The target was a YozE SAM-like domain-containing protein from Bacillaceae, or possibly one domain of it: MVTKNGSKLSKTYFKSYMQLVMSSREFSLDEARAYAFAEIFQNDETTNGPASFEQFELAYEEMVAEQDLSN

The starting binder was a nanobody: EVQLLESGGGEVQPGGSLRLSCAASGFLSSLDSLSWYRQAPGKQREWVSTIMKGGLTIKAESVKGRFTISRDNAKNTLYLQMSSLRAEDTAVYYCATLRVRDVGTYVYLEPGYWGQGTLVTVKP

The two are predicted to dock like this:
């Protein structure tokens, strides 16, 4: 999931993907995270480098906080 | 503004294959994400597959293993490769843009522009 020129994937990009997974597949956030981790990282946090995984984790943590506020 | 034009629809036998194309009036590479939807007679329009900026894809469970979304930025064209077609795949297929909105608190996706559609008929 690296762009043609090798750019890191951003927190906003990961949030948008997990939102898409949730809305498109009717997944919970935790299901969407699992799906996204398999698709983007092949279930290995080193696949796209530590900076990309750090952004993915930040995206997930923000979305968890967003759900808590909505609930 | 982006204008989208689908092509490649037609009649096909069960088990057959088709490739749909969606030509865009703007640069596809500048769009956040691109999707295919379909609408069968008498049914609501349903999502089929999306490709994100950067190449990440997702598809409906009903088309998994049979349909592949892709894009060619050099040709400014979105594709849907369909195989193992079934009668229930008969529908008008639409391409559409999705825009990522980041409002500080939330990130969400909203539909943008739609094409006119191309009819796919899988013979009984």
């Amino acid at each position: 999931m690296v762009t043609k020129n090798g750019s890191k994937l951003s927190k906003t990009y990961f949030k948008s993907y997990m939102q898409l997974v949730m809305s498109s597949r009717e997944f919970s956030l935790d299901e969407a995270r699992a799906y996204a981790f398999a698709e983007i990282f092949q279930n290995d946090e080193t696949t796209n480098g530590p900076a990309s995984f750090e952004q993915f984790e930040l995206a997930y943590e923000e979305m968890v906080a967003e759900q808590d506020l909505s609930n | 503004e982006v204008q989208l034009l689908e092509s490649g629809g037609g009649e096909v036998q069960p088990g057959g294959s088709l490739r749909l194309s969606c030509a865009a009036s703007g640069f596809l590479s500048s769009l956040d994400s691109l999707s295919w939807y379909r609408q069968a007679p008498g049914k609501q329009r349903e999502w089929v597959s999306t490709i994100m900026k950067g190449g990440l894809t997702i598809k409906a469970e009903s088309v998994k293993g049979r349909f592949t979304i892709s894009r060619d930025n050099a040709k400014n064209t979105l594709y849907l490769q369909m195989s193992s077609l079934r009668a229930e795949d008969t529908a008008v297929y639409y391409c559409a843009t999705l825009r990522v909105r980041d409002v500080g608190t939330y990130v969400y996706l909203e539909p943008g522009y739609w094409g006119q559609g191309t009819l796919v008929t899988v013979k009984p």

Residues are numbered sequentially along each chain, without an antibody numbering scheme. All structures and binding effects described here were predicted, and none was measured.

The site was largely helical. The binder's CDR2 loop covered target Tyr13, Tyr17, Leu20 and their neighbours, while CDR3 lay along target Thr12, Lys15, Ser16 and Gln19 and reached Glu66. From the binder's framework, Trp47 and Glu61 met target Arg25. Each variant was built on the best design so far, called the reference, and compared with it.

## Variant 1: K53F, G54M, L109I

When K53F, G54M and L109I were introduced, the predicted verdict was improved binding. In CDR2, Met54 packed against target Tyr13, which glycine had only grazed, and took over the backbone hydrogen bond from position 53. Binder Phe53 made little contact, and Ile109 kept leucine's partners. Covering the aromatic ring may have helped, though no mutation was isolated. All three were carried forward.

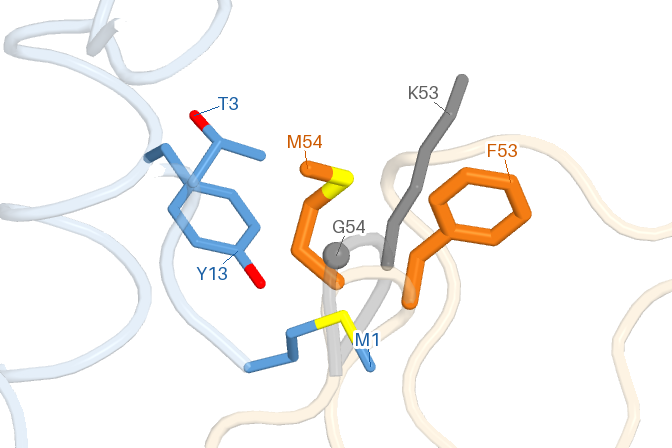
G54M and K53F, with old side chains in gray, new ones in orange, and target Met1, Thr3 and Tyr13 in blue. Only one of the repeated predictions is pictured each time, with dashes for its possible hydrogen bonds; the description keeps to bonds found in a majority of the models.

## Variant 2: T57W, V100T, V107N

Once the binder acquired T57W, V100T and V107N, the modelled complex was far less stable. Binder Trp57 merely retained the backbone bond to target Tyr17. The polar CDR3 replacements gave up the valines' packing on target Lys15 and Ser16, a plausible cost.

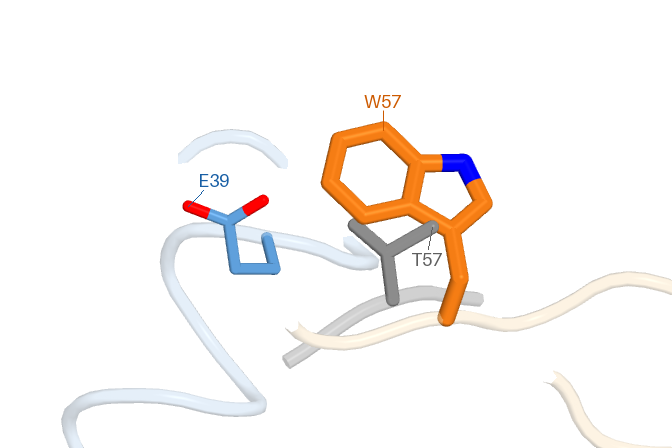
T57W beside target Glu39.

## Variant 3: M54D, R99K

What M54D and R99K did to predicted binding was reduce it sharply. Binder Asp54 still contacted target Tyr13, and position 99 had no lasting contact before or after. Stripping water from a carboxylate beside an aromatic ring may have cost more than its hydrogen bond repaid.

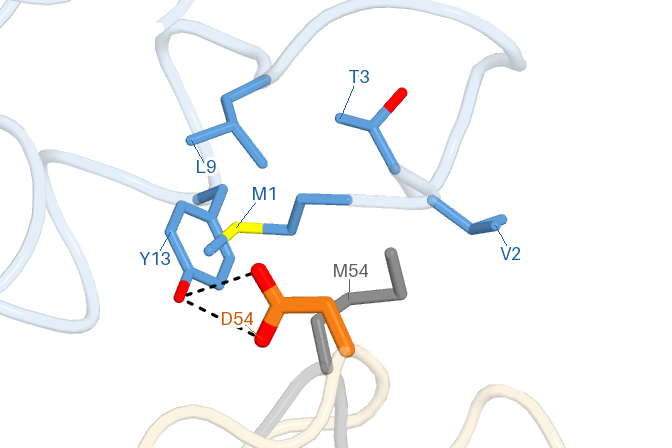
M54D near target Leu9 and Tyr13.

## Variant 4: M54H, I58V, K59Y

Computationally, the binder carrying M54H, I58V and K59Y bound far less favorably than the reference. It could not be placed reliably, leaving the cause uncertain. Binder Ile58 had touched target Tyr17, Leu20, Val21, Arg25 and Tyr35, a patch that the shorter valine might fill poorly.

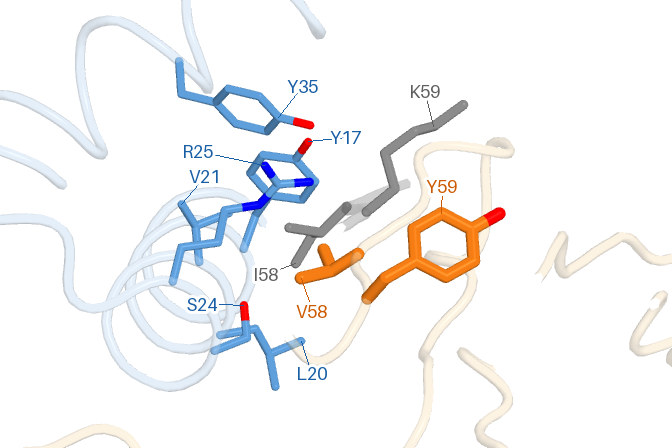
I58V and K59Y with target Tyr17, Leu20, Arg25 and Tyr35.

## Variant 5: L56F, L98Q

The binder received L56F and L98Q, and the predicted outcome was an improvement. In CDR2, Phe56 kept target Tyr13, Tyr17 and Ile40 as partners and exchanged Val2 for Leu9, suggesting that a ring suited this hydrophobic cluster. Binder Gln98, like leucine, only brushed target Leu20, while binder Lys59 gained a backbone bond to target Tyr35. Both mutations joined the reference.

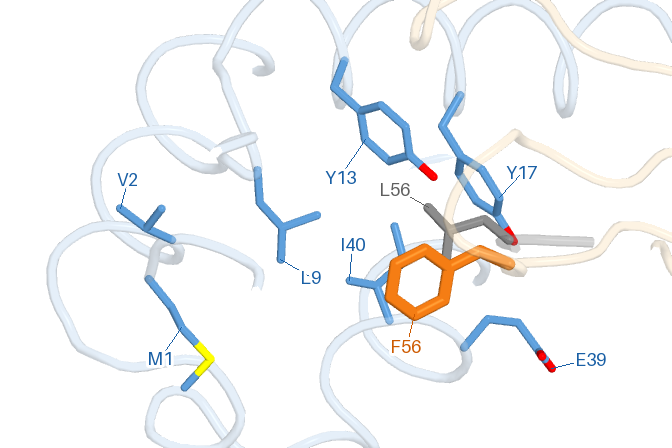
L56F among target Leu9, Tyr13, Tyr17 and Ile40.

## Variant 6: M52L, F56L

With M52L and F56L in place, the binder was expected to bind worse. Its Leu52 added contact with target Leu20, but restoring leucine at 56 lost target Leu9. That fitted a role for the ring's reach, without clearing Leu52 of blame.

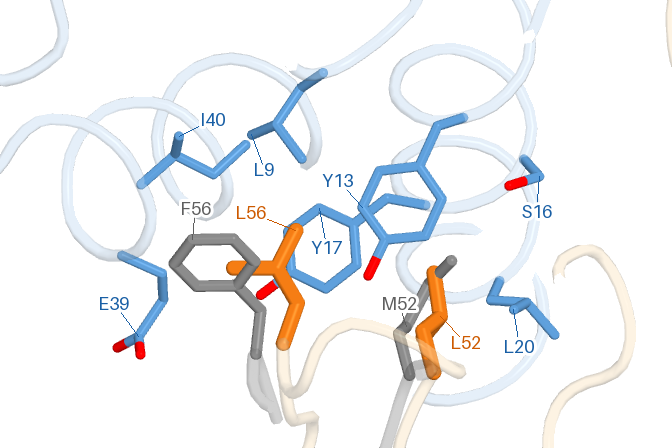
F56L and M52L with target Leu9, Tyr13, Tyr17 and Leu20.

## Variant 7: M54D, F56N, I58M

On introducing M54D, F56N and I58M, the computed verdict was impaired binding. All three CDR2 positions shed hydrophobic contacts, with Met58 retaining only target Tyr17. The binder shifted and lost backbone bonds to target Tyr17, Arg25 and Tyr35, perhaps because the packing had held the loop in register.

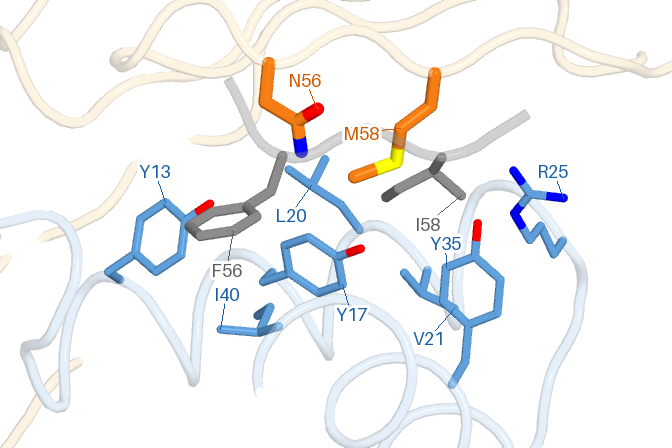
I58M and F56N near target Tyr13, Tyr17, Leu20 and Tyr35.

## Variant 8: Y106N, V107E

Given Y106N and V107E, the complex was predicted to be less stable. Binder Glu107 formed a salt bridge with target Lys15, but approached the like-charged Glu66 and lost valine's backbone bond to Gln19. Binder Asn106 also let go of target Glu66. The new ion pair apparently could not offset these costs.

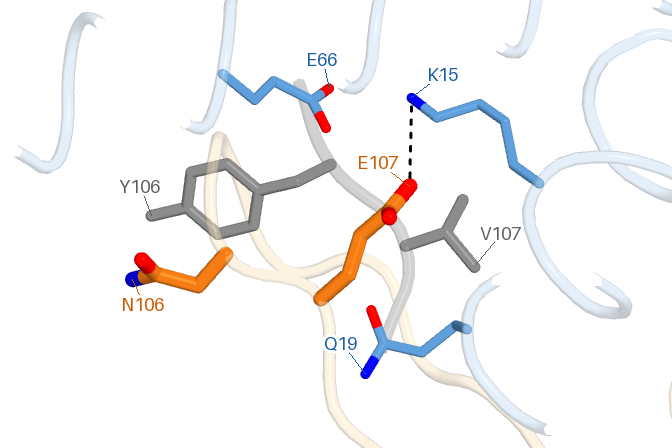
V107E and Y106N with target Lys15, Gln19 and Glu66, the old binder overlaid on the new pose.

## Variant 9: L31F, Y106R

The effect of L31F and Y106R on modelled binding was to improve it. In CDR3, Arg106 stayed against target Glu66 and added a hydrogen bond to Ser70; its positive charge may have suited the nearby acid. In CDR1, Phe31 lost leucine's contacts with target Thr12 and Tyr13, while binder Phe53 settled against that tyrosine. Both mutations were kept, their separate contributions unknown.

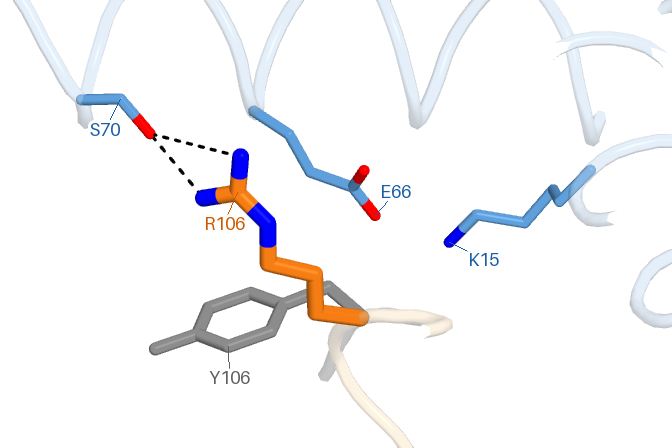
Y106R with target Lys15, Glu66 and Ser70.

## Variant 10: S33R, T50S

In the calculations, the binder with S33R and T50S bound much less favorably than the reference. Both original residues had sat at the edge of target Leu20. A bulky charge may have been unwelcome there, but no dependable structure emerged to show it.

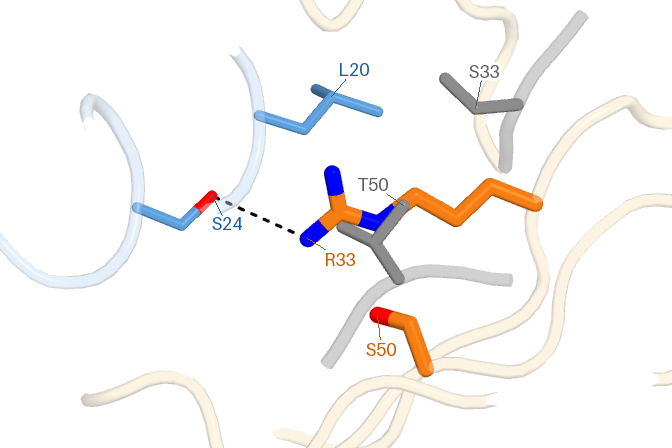
S33R and T50S near target Leu20 and Ser24.

## Variant 11: S33L, V107Y

S33L and V107Y were made, and predicted binding declined steeply. Binder Leu33 had no persistent contact. Binder Tyr107 hydrogen-bonded to target Ser16, but binder Val100 and Ile109 lost their packing on that serine, as though the large ring had crowded them out.

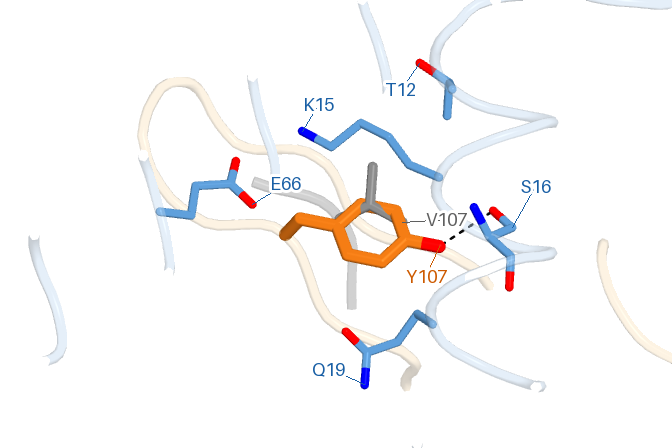
V107Y beside target Lys15, Ser16 and Gln19.

## Variant 12: F53K, M54D, F56I

Carrying F53K, M54D and F56I, the binder was expected to bind far worse. Its placement was too uncertain for contacts to be read. The replaced residues had all packed around target Tyr13, so adding charges and removing rings plausibly dismantled that cover.

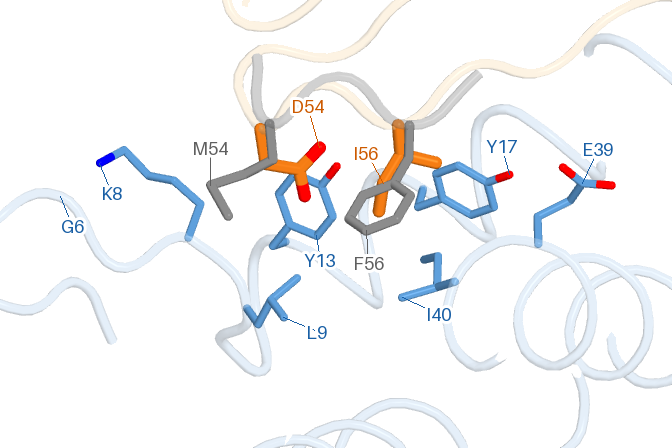
F56I and M54D near target Leu9, Tyr13 and Tyr17, the variant overlaid on the reference pose.

## Variant 13: M54D, V100T

When M54D and V100T were introduced, the predicted verdict was impairment. Binder Thr100 preserved packing on target Ser16. Binder Asp54 hydrogen-bonded to target Tyr13 but lost Leu9, and binder Phe56 came away from target Tyr13 and Tyr17. The aspartate may thus have disturbed its neighbour too.

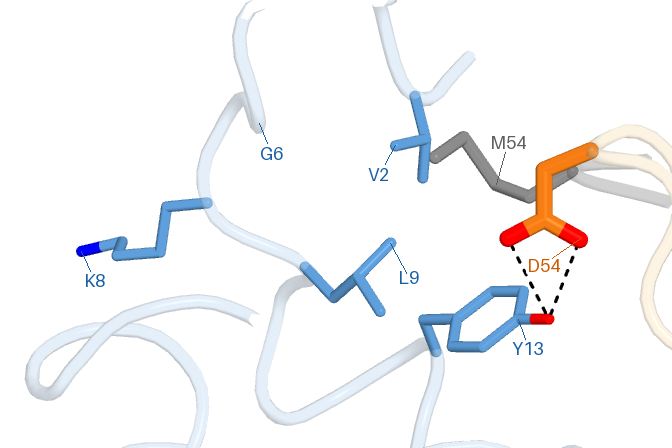
M54D with target Gly6, Lys8, Leu9 and Tyr13.

## Variant 14: M54D, T105D

After the binder acquired M54D and T105D, the computed complex was much less stable, with no trustworthy arrangement. Binder Thr105 had lain near target Lys15 and Glu66, so repulsion from the latter might have compounded the loss of methionine's packing.

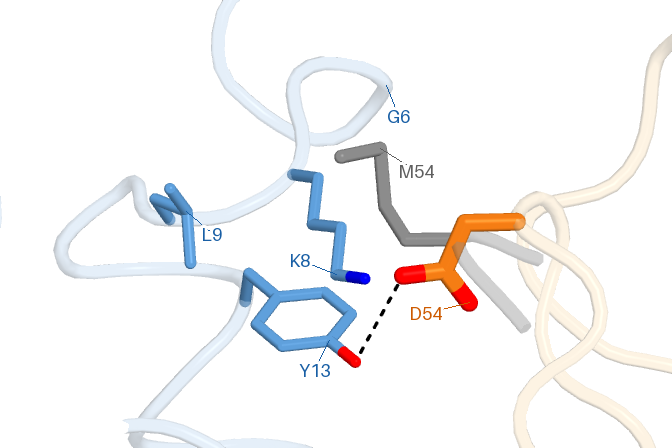
M54D beside target Lys8, Leu9 and Tyr13.

## Variant 15: F56W, I109Y

What F56W and I109Y did was greatly reduce predicted binding. Binder Trp56 kept phenylalanine's partners and added target Phe14, while binder Tyr109 traded target Ser16 for Gln19 and bonded to the backbone of Leu20. Binder Phe53 lost its packing on target Tyr13. These contacts did not readily explain so large a decline.

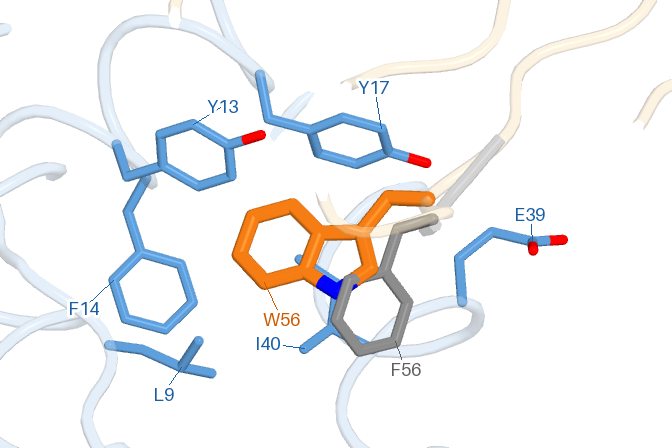
F56W among target Leu9, Tyr13, Phe14, Tyr17 and Ile40.

## Variant 16: S33F, M52P, R106K

Computationally, the binder bearing S33F, M52P and R106K compared very unfavorably with the reference. Binder Phe33 picked up target Ser16 and Leu20 as binder Pro52 lost them, and binder Lys106 held neither target Glu66 nor Ser70. The backbone bonds made by CDR2 changed, suggesting that proline had reshaped the loop.

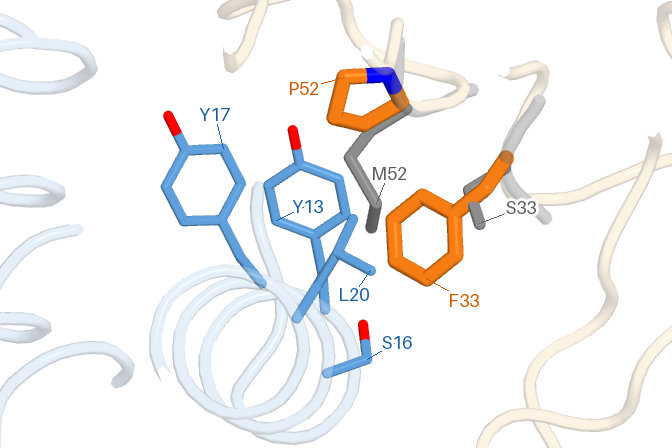
M52P and S33F with target Tyr13, Ser16, Tyr17 and Leu20.

## Variant 17: F53Q, T105K, R106S

The binder received F53Q, T105K and R106S, and predicted binding was essentially unchanged. Its Gln53 replaced packing on target Tyr13 with a backbone bond, its Lys105 gained one to target Lys15, and its Ser106 surrendered most of arginine's contact. Gains may have balanced losses, or these positions mattered less. The reference was retained.

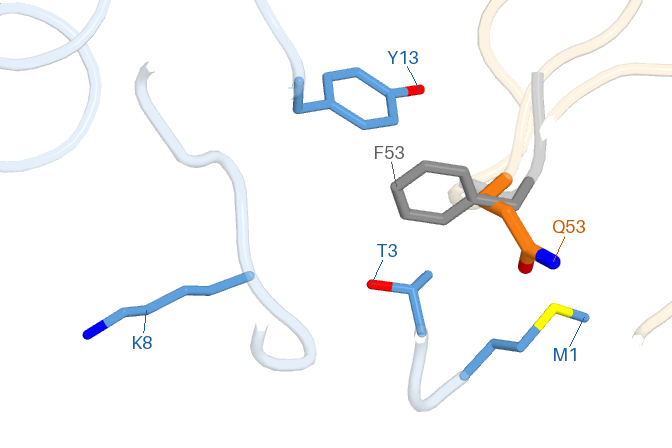
F53Q near target Met1, Thr3, Lys8 and Tyr13.

## The preferred design

Variant 9 ranked highest, far above the start in predicted binding, and its interface was modelled with confidence. It carried L31F, K53F, G54M, L56F, L98Q, Y106R and L109I.

Its sequence was: EVQLLESGGGEVQPGGSLRLSCAASGFLSSFDSLSWYRQAPGKQREWVSTIMFMGFTIKAESVKGRFTISRDNAKNTLYLQMSSLRAEDTAVYYCATQRVRDVGTRVYIEPGYWGQGTLVTVKP

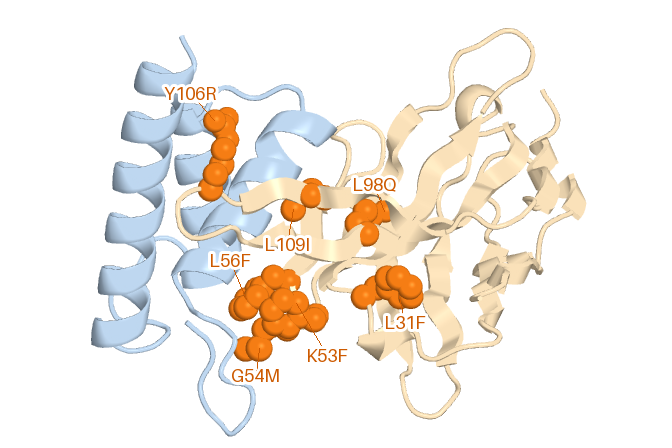
The final complex, with the target pale blue, the binder pale orange, and side chains differing from the start as orange spheres.

## What the target wanted

Because mutations came in groups, these preferences are inferences. The predictions favored a hydrophobic CDR2 over target Leu9, Tyr13, Tyr17 and Leu20: methionine at binder positions 52 and 54, phenylalanine at 56 and isoleucine at 58. Backbone bonds from binder Thr57 and Lys59 supported this patch, as did framework Trp47 and the salt bridge from binder Glu61 to target Arg25.

In CDR3, they favored compact aliphatic residues at 100, 107 and 109 around target Ser16. Arginine at binder position 106 and phenylalanine at 53 fitted well but appeared replaceable.

The predictions argued against aspartate at binder position 54, smaller or polar residues at 56, proline at 52, and extra bulk at 33, 107 or 109. Variants that gained a hydrogen bond or salt bridge while giving up central hydrophobic packing generally fared worse.